Editing a helical minibinder against a Chitinophagales IPExxxVDY family protein

The surface the binder covers on this IPExxxVDY family protein, from a Chitinophagales bacterium, centres on a helix that displays aromatic and charged side chains together. Beside it lie a largely polar loop and a phenylalanine from a strand. The 93-residue binder meets this patch with its first and third helices. Structures and binding outcomes alike are in silico predictions, not measurements.

Target sequence: MAVKKKLMMPDAESECVSIGIVSPLKDYRLCWFLNNCLDIDLQKVNDLDITDPQKRKQLLFTRFKYEEPVTRSEFYVLQNKINAAYLLPEIKQADFILLIKGSYYQQHQKEIINKIKTVQEIQITVPFDMATLKSKKNILLYDDEKRK

Starting binder sequence: DREEDRLLDQAIDAFSEAASENLGKASLDALKALFESSRARLREYLAENGRAGEERMFLNVYWQYARASLEEEFGDRPEIRELIRELKREAEQ

Predicted starting complex, target first:
């Protein structure tokens, strides 16, 4: 049970806006453009570590986070693809995943998509429902710091 | 892709590798020196190649990744928090 990763999403709760992003941008350039168009401040945080203890192969997916003070919403940008490995294999076309945890933005998904589409280098946005993905466990990893 | 992105990636990787070594207090001074020298090189490259407009983004990103490396390797310690603050002030100059 020595999982070092933080739990990023509630269990099967549907309080999450989930958008796949197809873009050739480097992760930090994407976040810079998203910060401008969404008026947020995504910051690099520790990678999401998907390490299979039995195979002992470490896969580190980059992760950016911002907690919006007024709404207490948590924004994440996650790398979805490393070479041939995927964080969420069900949406292989997405290079990145934008997640917005919290109830405030549930009714504003279209506005979020419209804003991020103003970024020229974002080719496709793919809204999806995280609760329906078998791979959601890759994001909902045990984190002893969060178990209470 | 772009040469400035490659240089940034190299600086990020070098800092992360240096942070992963457990060298004690002298290593914290060495990490600070590494960050400062890489920051200066990045800034110089951007200025010399007509990319001065990207300086703020690149230096802030470098600091973000350096902070993440320090937090991963050392956790939440007073001397690490202070180093992170010092590096941020350097990146904003």

At the outset, the binder's first helix faces target Lys26, Tyr28 and Arg29, while its third runs from target Arg29 and Trp32 across to Gln43, Lys44 and Phe64. Each design is compared with its parent, the best design so far.

The first design carries E4L, and predicted affinity falls sharply. Binder Glu4, in the first helix, forms a salt bridge with target Arg29, which leucine cannot do. The lost charge pairing is a plausible cause, but the model cannot place this variant reliably, so its contacts are unknown.

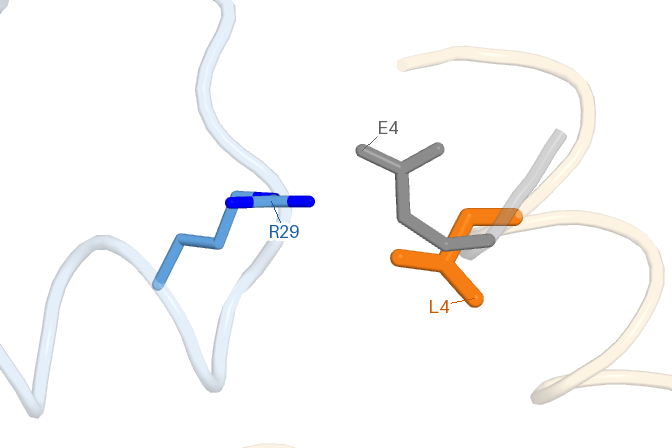
E4L beside target Arg29, with the old side chain in gray, the new one in orange and the target in blue. The close-ups each come from a single predicted structure, whose polar contacts are dashed; the text follows the consensus of the predictions, so the two can differ.

With Q64M/Y65R, in the third helix, predicted binding is reduced. Binder Gln64 had rested on target Gln43 and hydrogen bonded to the Lys44 backbone, while Tyr65 bonded to target Asp27 and lay against Lys44 and Phe64. The binder shifts, bringing both replacements onto target Tyr28, with the methionine also reaching Phe64. This packing apparently does not repay the lost hydrogen bonds.

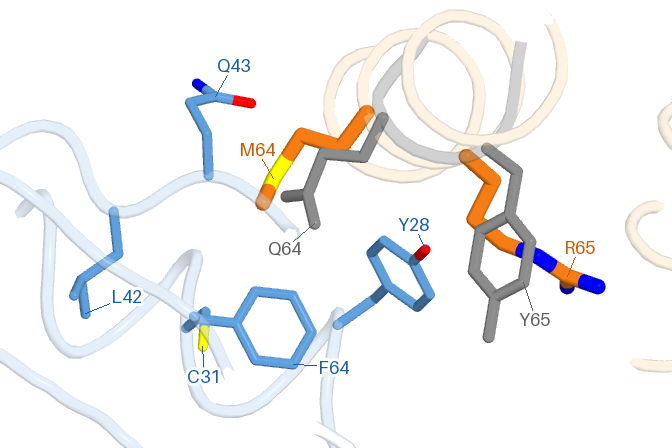
Q64M/Y65R with target Tyr28, Gln43 and Phe64, the old binder overlaid on the new pose.

R2K/F58W is strongly disfavored by the calculation. Binder Arg2, near the amino terminus, and Phe58, in the third helix, both lie against target Arg29, the former despite their shared charge. The lysine finds no lasting contact and the tryptophan only grazes Arg29. Binder Arg67 also loses its hydrogen bond to target Gln43. Either edit could be responsible.

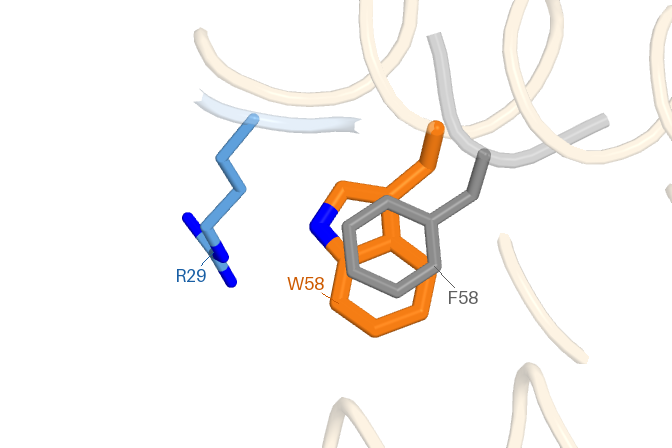
F58W beside target Arg29.

Q93A leaves predicted binding essentially unchanged. This is the binder's last residue, and neither glutamine nor alanine keeps hold of the target, so the outcome is unsurprising.

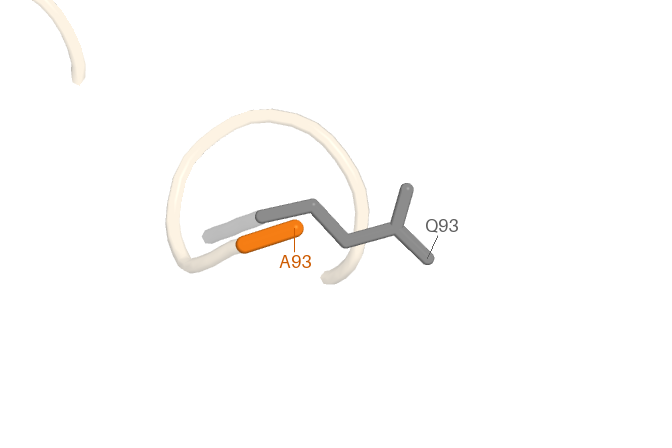
Q93A, with no target residue near enough to draw.

With F58L, predicted affinity rises. Where the phenylalanine lay against target Arg29, the smaller leucine meets Tyr28, and the binder resettles. Its Gly53 backbone and Glu54 engage target Trp32, and its Arg56 pairs with target Asp41, although binder Tyr65 loses its bond to Asp27. A compact hydrophobic side chain may let the third helix seat more comfortably. This design becomes the parent.

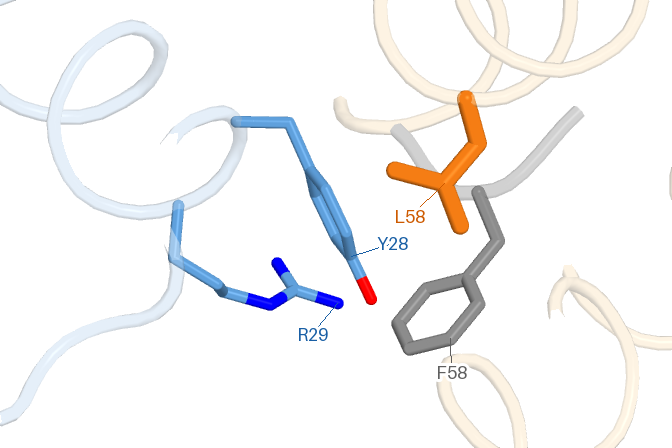
F58L with target Tyr28 and Arg29.

E4P/L8F is expected to be a much weaker binder. Proline removes binder Glu4's salt bridge to target Arg29 and, lacking a backbone amide hydrogen, may disturb the start of the helix. Phenylalanine still touches target Tyr28, as Leu8 did, but binder Asp5 stops packing on that ring. The charge loss echoes E4L, though the added bulk could also contribute.

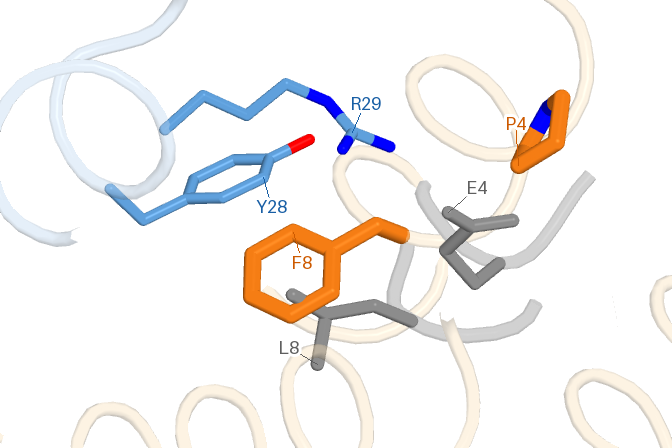
E4P/L8F with target Tyr28 and Arg29.

For E71R/R81E, predicted binding is improved. Neither original residue, in the third and fourth helices respectively, has a lasting target contact. Afterwards binder Arg71 merely brushes target Asn46, and Glu81 stays clear. The pose adjusts: binder Asp5 packs against target Arg29, Gln64 returns to Gln43 and Tyr65 regains Asp27, while the contacts F58L added with target Trp32 and Asp41 disappear. The benefit seems indirect, and both edits are carried forward.

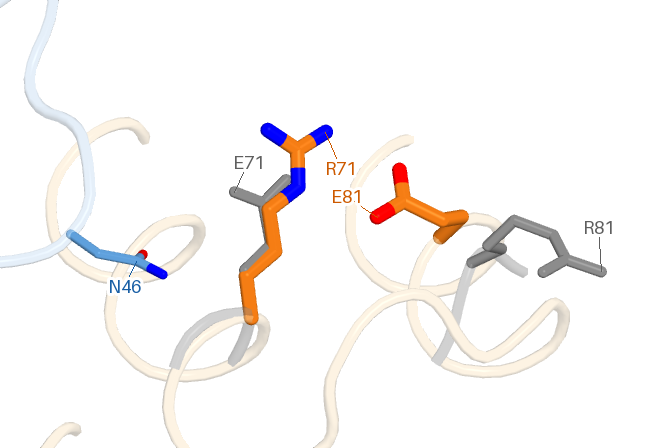
E71R/R81E near target Asn46, the old binder overlaid on the new pose.

Predicted affinity falls with R2E/E54W. Glutamate at binder position 2 might seem a natural partner for target Arg29, but it leaves the interface. Tryptophan trades binder Glu54's salt bridge to Arg29 for packing on target Arg29, Trp32 and Phe33. The binder moves, and its Tyr65 again lets go of target Asp27. The new aromatic contact evidently does not cover the combined losses.

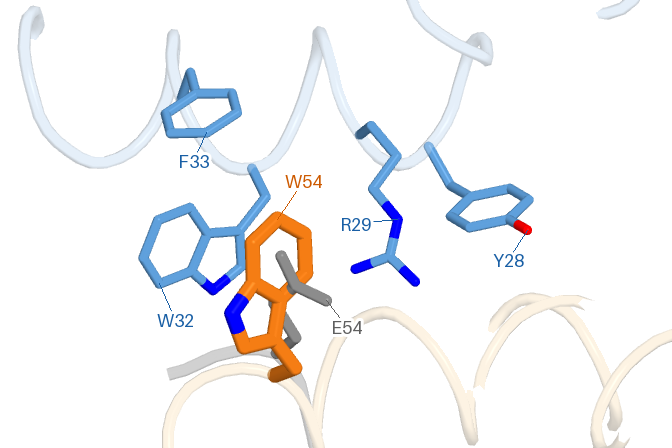
E54W with target Arg29, Trp32 and Phe33, the old binder overlaid on the new pose.

L8V/E54I brings a large drop in predicted affinity. Valine shortens the binder side chain that reaches target Tyr28, and isoleucine removes an acid paired with target Arg29. Both are also beta-branched, which helices tolerate less well. No dependable pose emerges, so these remain possible explanations only.

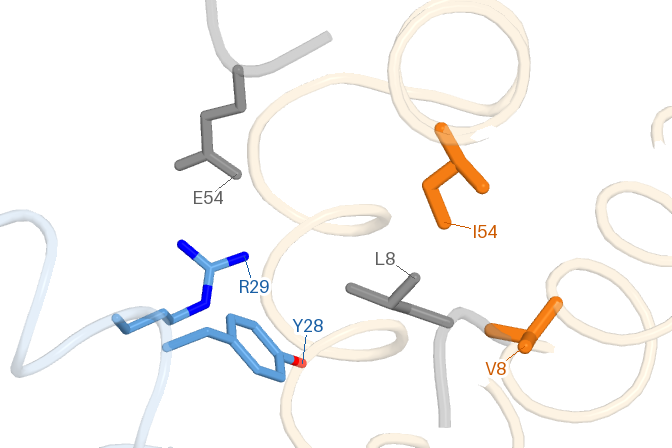
L8V/E54I overlaid on the parent's pose, with target Tyr28 and Arg29.

With R67K, predicted binding is greatly reduced. Binder Arg67, in the third helix, hydrogen bonds to target Gln43 and the backbone of Lys44, whereas lysine scarcely reaches either. Since the charge is preserved, the position probably depends on arginine's longer reach and the several hydrogen bond donors of its guanidinium group.

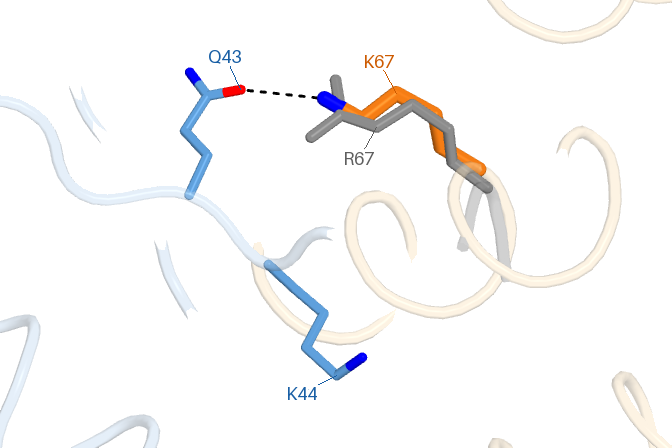
R67K with target Gln43 and Lys44.

D9E/R51G is favored by the calculation. Binder Asp9 already forms a salt bridge with target Lys26. Glutamate, one methylene longer, keeps it, packs against Lys26 and Tyr28, and hydrogen bonds to the tyrosine. Position 51, in the third helix, has no lasting target contact before or after. The added reach is an attractive explanation, but the edits are not tested separately, and both enter the parent.

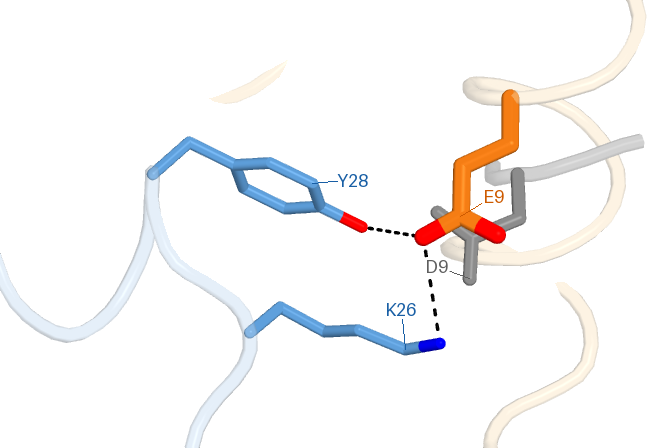
D9E with target Lys26 and Tyr28.

Q64E is expected to be a weaker binder. Glutamate has nearly the shape of binder Gln64, but carries a charge and cannot donate a hydrogen bond. The contact with target Gln43 and the bond to the Lys44 backbone vanish, and the binder adopts a different pose, with Glu64 against target Lys44 and Val45. The neutral amide seems better suited to this loop.

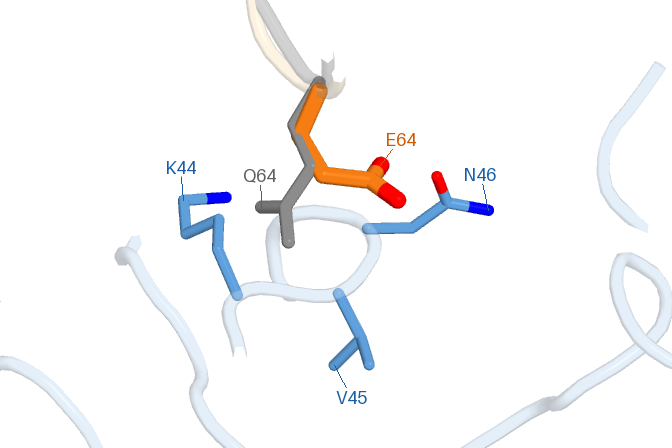
Q64E with target Lys44, Val45 and Asn46, the old binder overlaid on the new pose.

The calculation heavily disfavors D5Y/L8A. In the parent, binder Asp5 nestles among target Lys26, Tyr28 and Arg29, hydrogen bonding to the tyrosine and pairing with the arginine, while binder Leu8 leans on the same tyrosine. The edits put a bulky neutral ring in place of the acid and trim away most of the leucine. Either might be damaging, but the predicted placement is too uncertain to say.

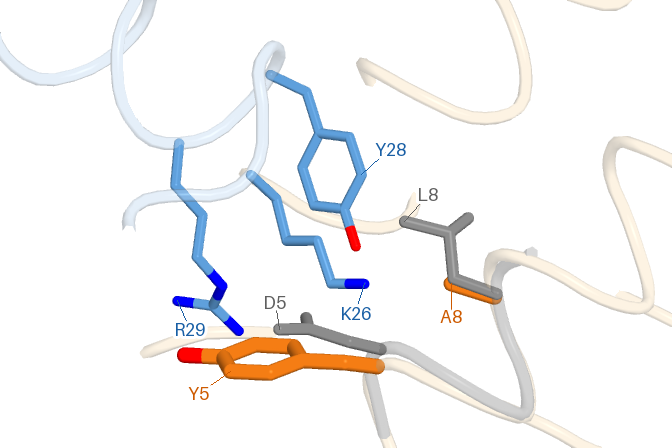
D5Y/L8A overlaid on the parent's pose, with target Lys26, Tyr28 and Arg29.

Y65M lowers predicted affinity. Methionine preserves binder Tyr65's packing on target Lys44 and Phe64, but has no hydroxyl to offer Asp27. The binder shifts, gaining contacts with target Trp32 and Phe33 while its Asp5 comes away from Lys26 and Tyr28. Tyrosine's combination of ring and hydroxyl may help keep both helices in register.

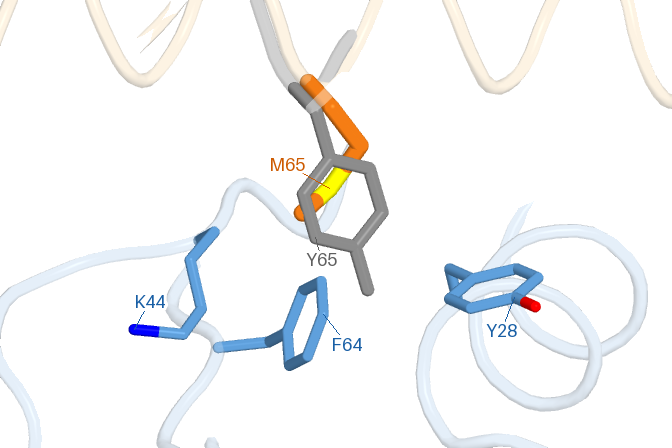
Y65M with target Tyr28, Lys44 and Phe64, the old binder overlaid on the new pose.

For R67E/A68K, predicted binding is much reduced. Binder Arg67's hydrogen bond to target Gln43 goes, and the glutamate finds no partner. Ala68 had only skimmed the target loop, whereas lysine reaches target Asp47 to form a salt bridge. The pose shifts, however, and binder Asp5 loses its bond to target Tyr28. Given R67K, losing the arginine could well account for the result.

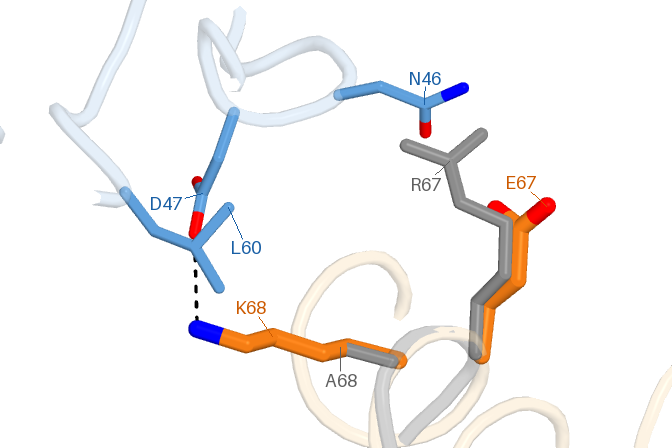
R67E/A68K with target Asn46 and Asp47, the old binder overlaid on the new pose.

S16N/R71E is disfavored by the calculation. Binder position 16, in the first helix, is off the interface before and after. Arg71 has no lasting contact in this parent, and the restored glutamate only grazes target Arg147. Yet the binder moves, and although its Glu4 gains a salt bridge to target Arg29, its Glu9 loses the bond to Tyr28. Local contacts do not explain the outcome, though it agrees with the earlier gain when Arg71 was introduced.

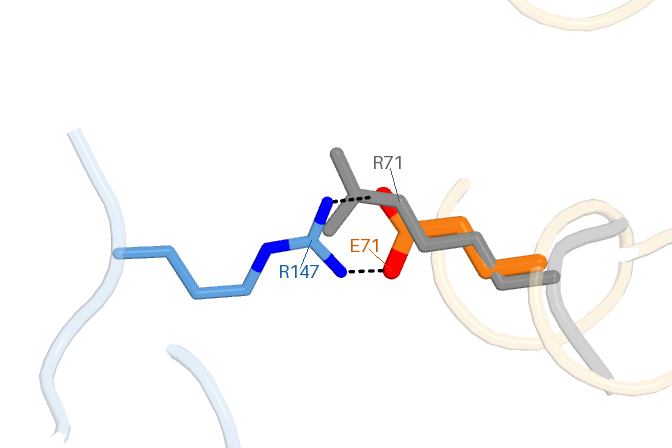
R71E near target Arg147, the old binder overlaid on the new pose.

Predicted affinity falls steeply with D5H. Histidine is larger than binder Asp5 and lacks its negative charge, making it a poor match for the spot between target Lys26, Tyr28 and Arg29. The model gives no trustworthy pose, but this lone edit shows how sensitive the prediction is to position 5.

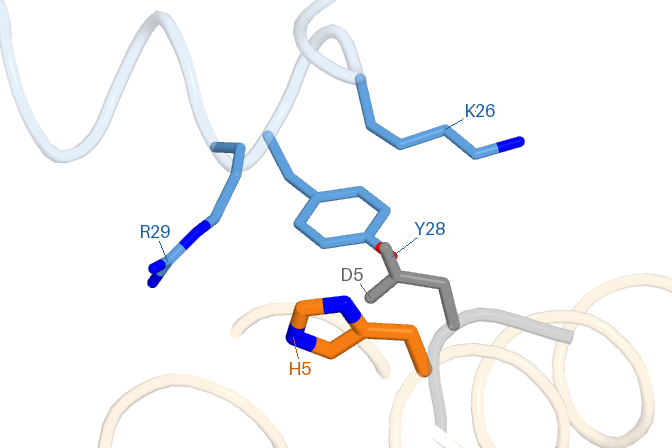
D5H with target Lys26, Tyr28 and Arg29.

R2L/D5N is predicted to bind far more weakly. Asparagine matches binder Asp5 in size, still touches target Lys26 and hydrogen bonds to Tyr28 and Arg29, but the salt bridge is gone. Leucine gives up binder Arg2's contact with target Arg29, and binder Glu9 loses its bond to Tyr28. Alongside D5H, this suggests that the charge matters, although R2L may share the cost.

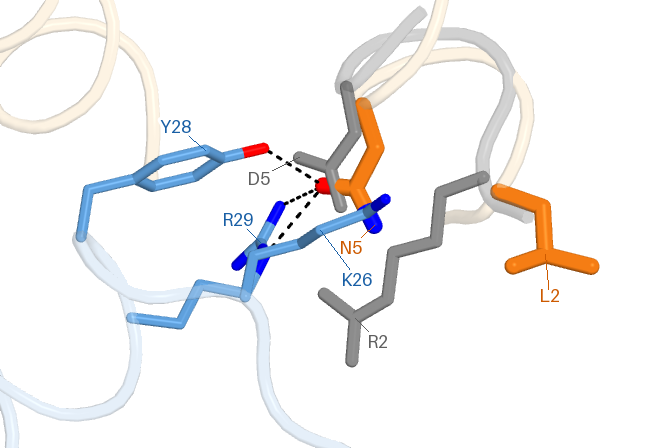
R2L/D5N with target Lys26, Tyr28 and Arg29.

The best design overall carries D9E/R51G/F58L/E71R/R81E. Its interface is modelled with confidence, and it is expected to be a much stronger binder than the starting design.

Final binder sequence: DREEDRLLEQAIDAFSEAASENLGKASLDALKALFESSRARLREYLAENGGAGEERMLLNVYWQYARASLREEFGDRPEIEELIRELKREAEQ

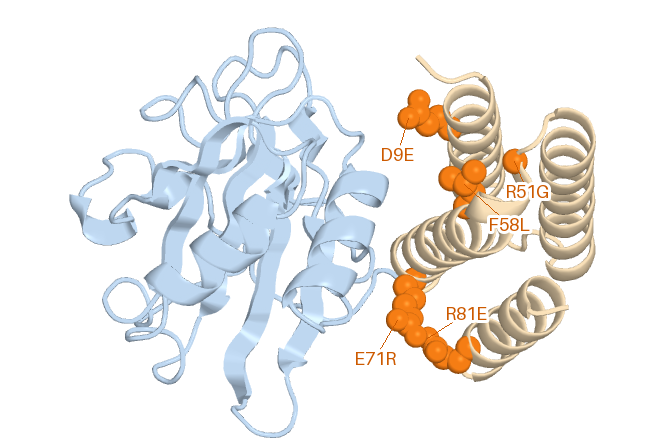
The final complex, with the target in pale blue, the binder in pale orange and side chains that differ from the start as orange spheres.

Against this target, the predictions favor acids around Lys26 and Arg29, with modest hydrophobic side chains on its exposed rings. Binder Asp5 is central, joined by Glu9 and Asp1 at target Lys26 and by Glu54 at Arg29. Binder Leu8 and Val61 cover target Tyr28, Met57 rests on Trp32, and leucine is preferred to phenylalanine at binder position 58. Glu4 seems worth keeping, although its salt bridge is absent from the final model. So do the binder's Arg2 and Arg71, on the weaker evidence of paired edits.

Along the target loop, the predictions favor precise hydrogen bonding: a neutral glutamine at binder position 64 for the Lys44 backbone, a tyrosine at 65 that reaches Asp27 while packing on Lys44 and Phe64, and an arginine at 67 for Gln43. Binder Glu72 adds a bond to target Asn46. The calculation argues against removing the acids that face target Arg29, against exchanging polar contacts for hydrophobic bulk, and against assuming that a similar side chain will serve, since even lysine for Arg67 or glutamate for Gln64 lowers predicted affinity.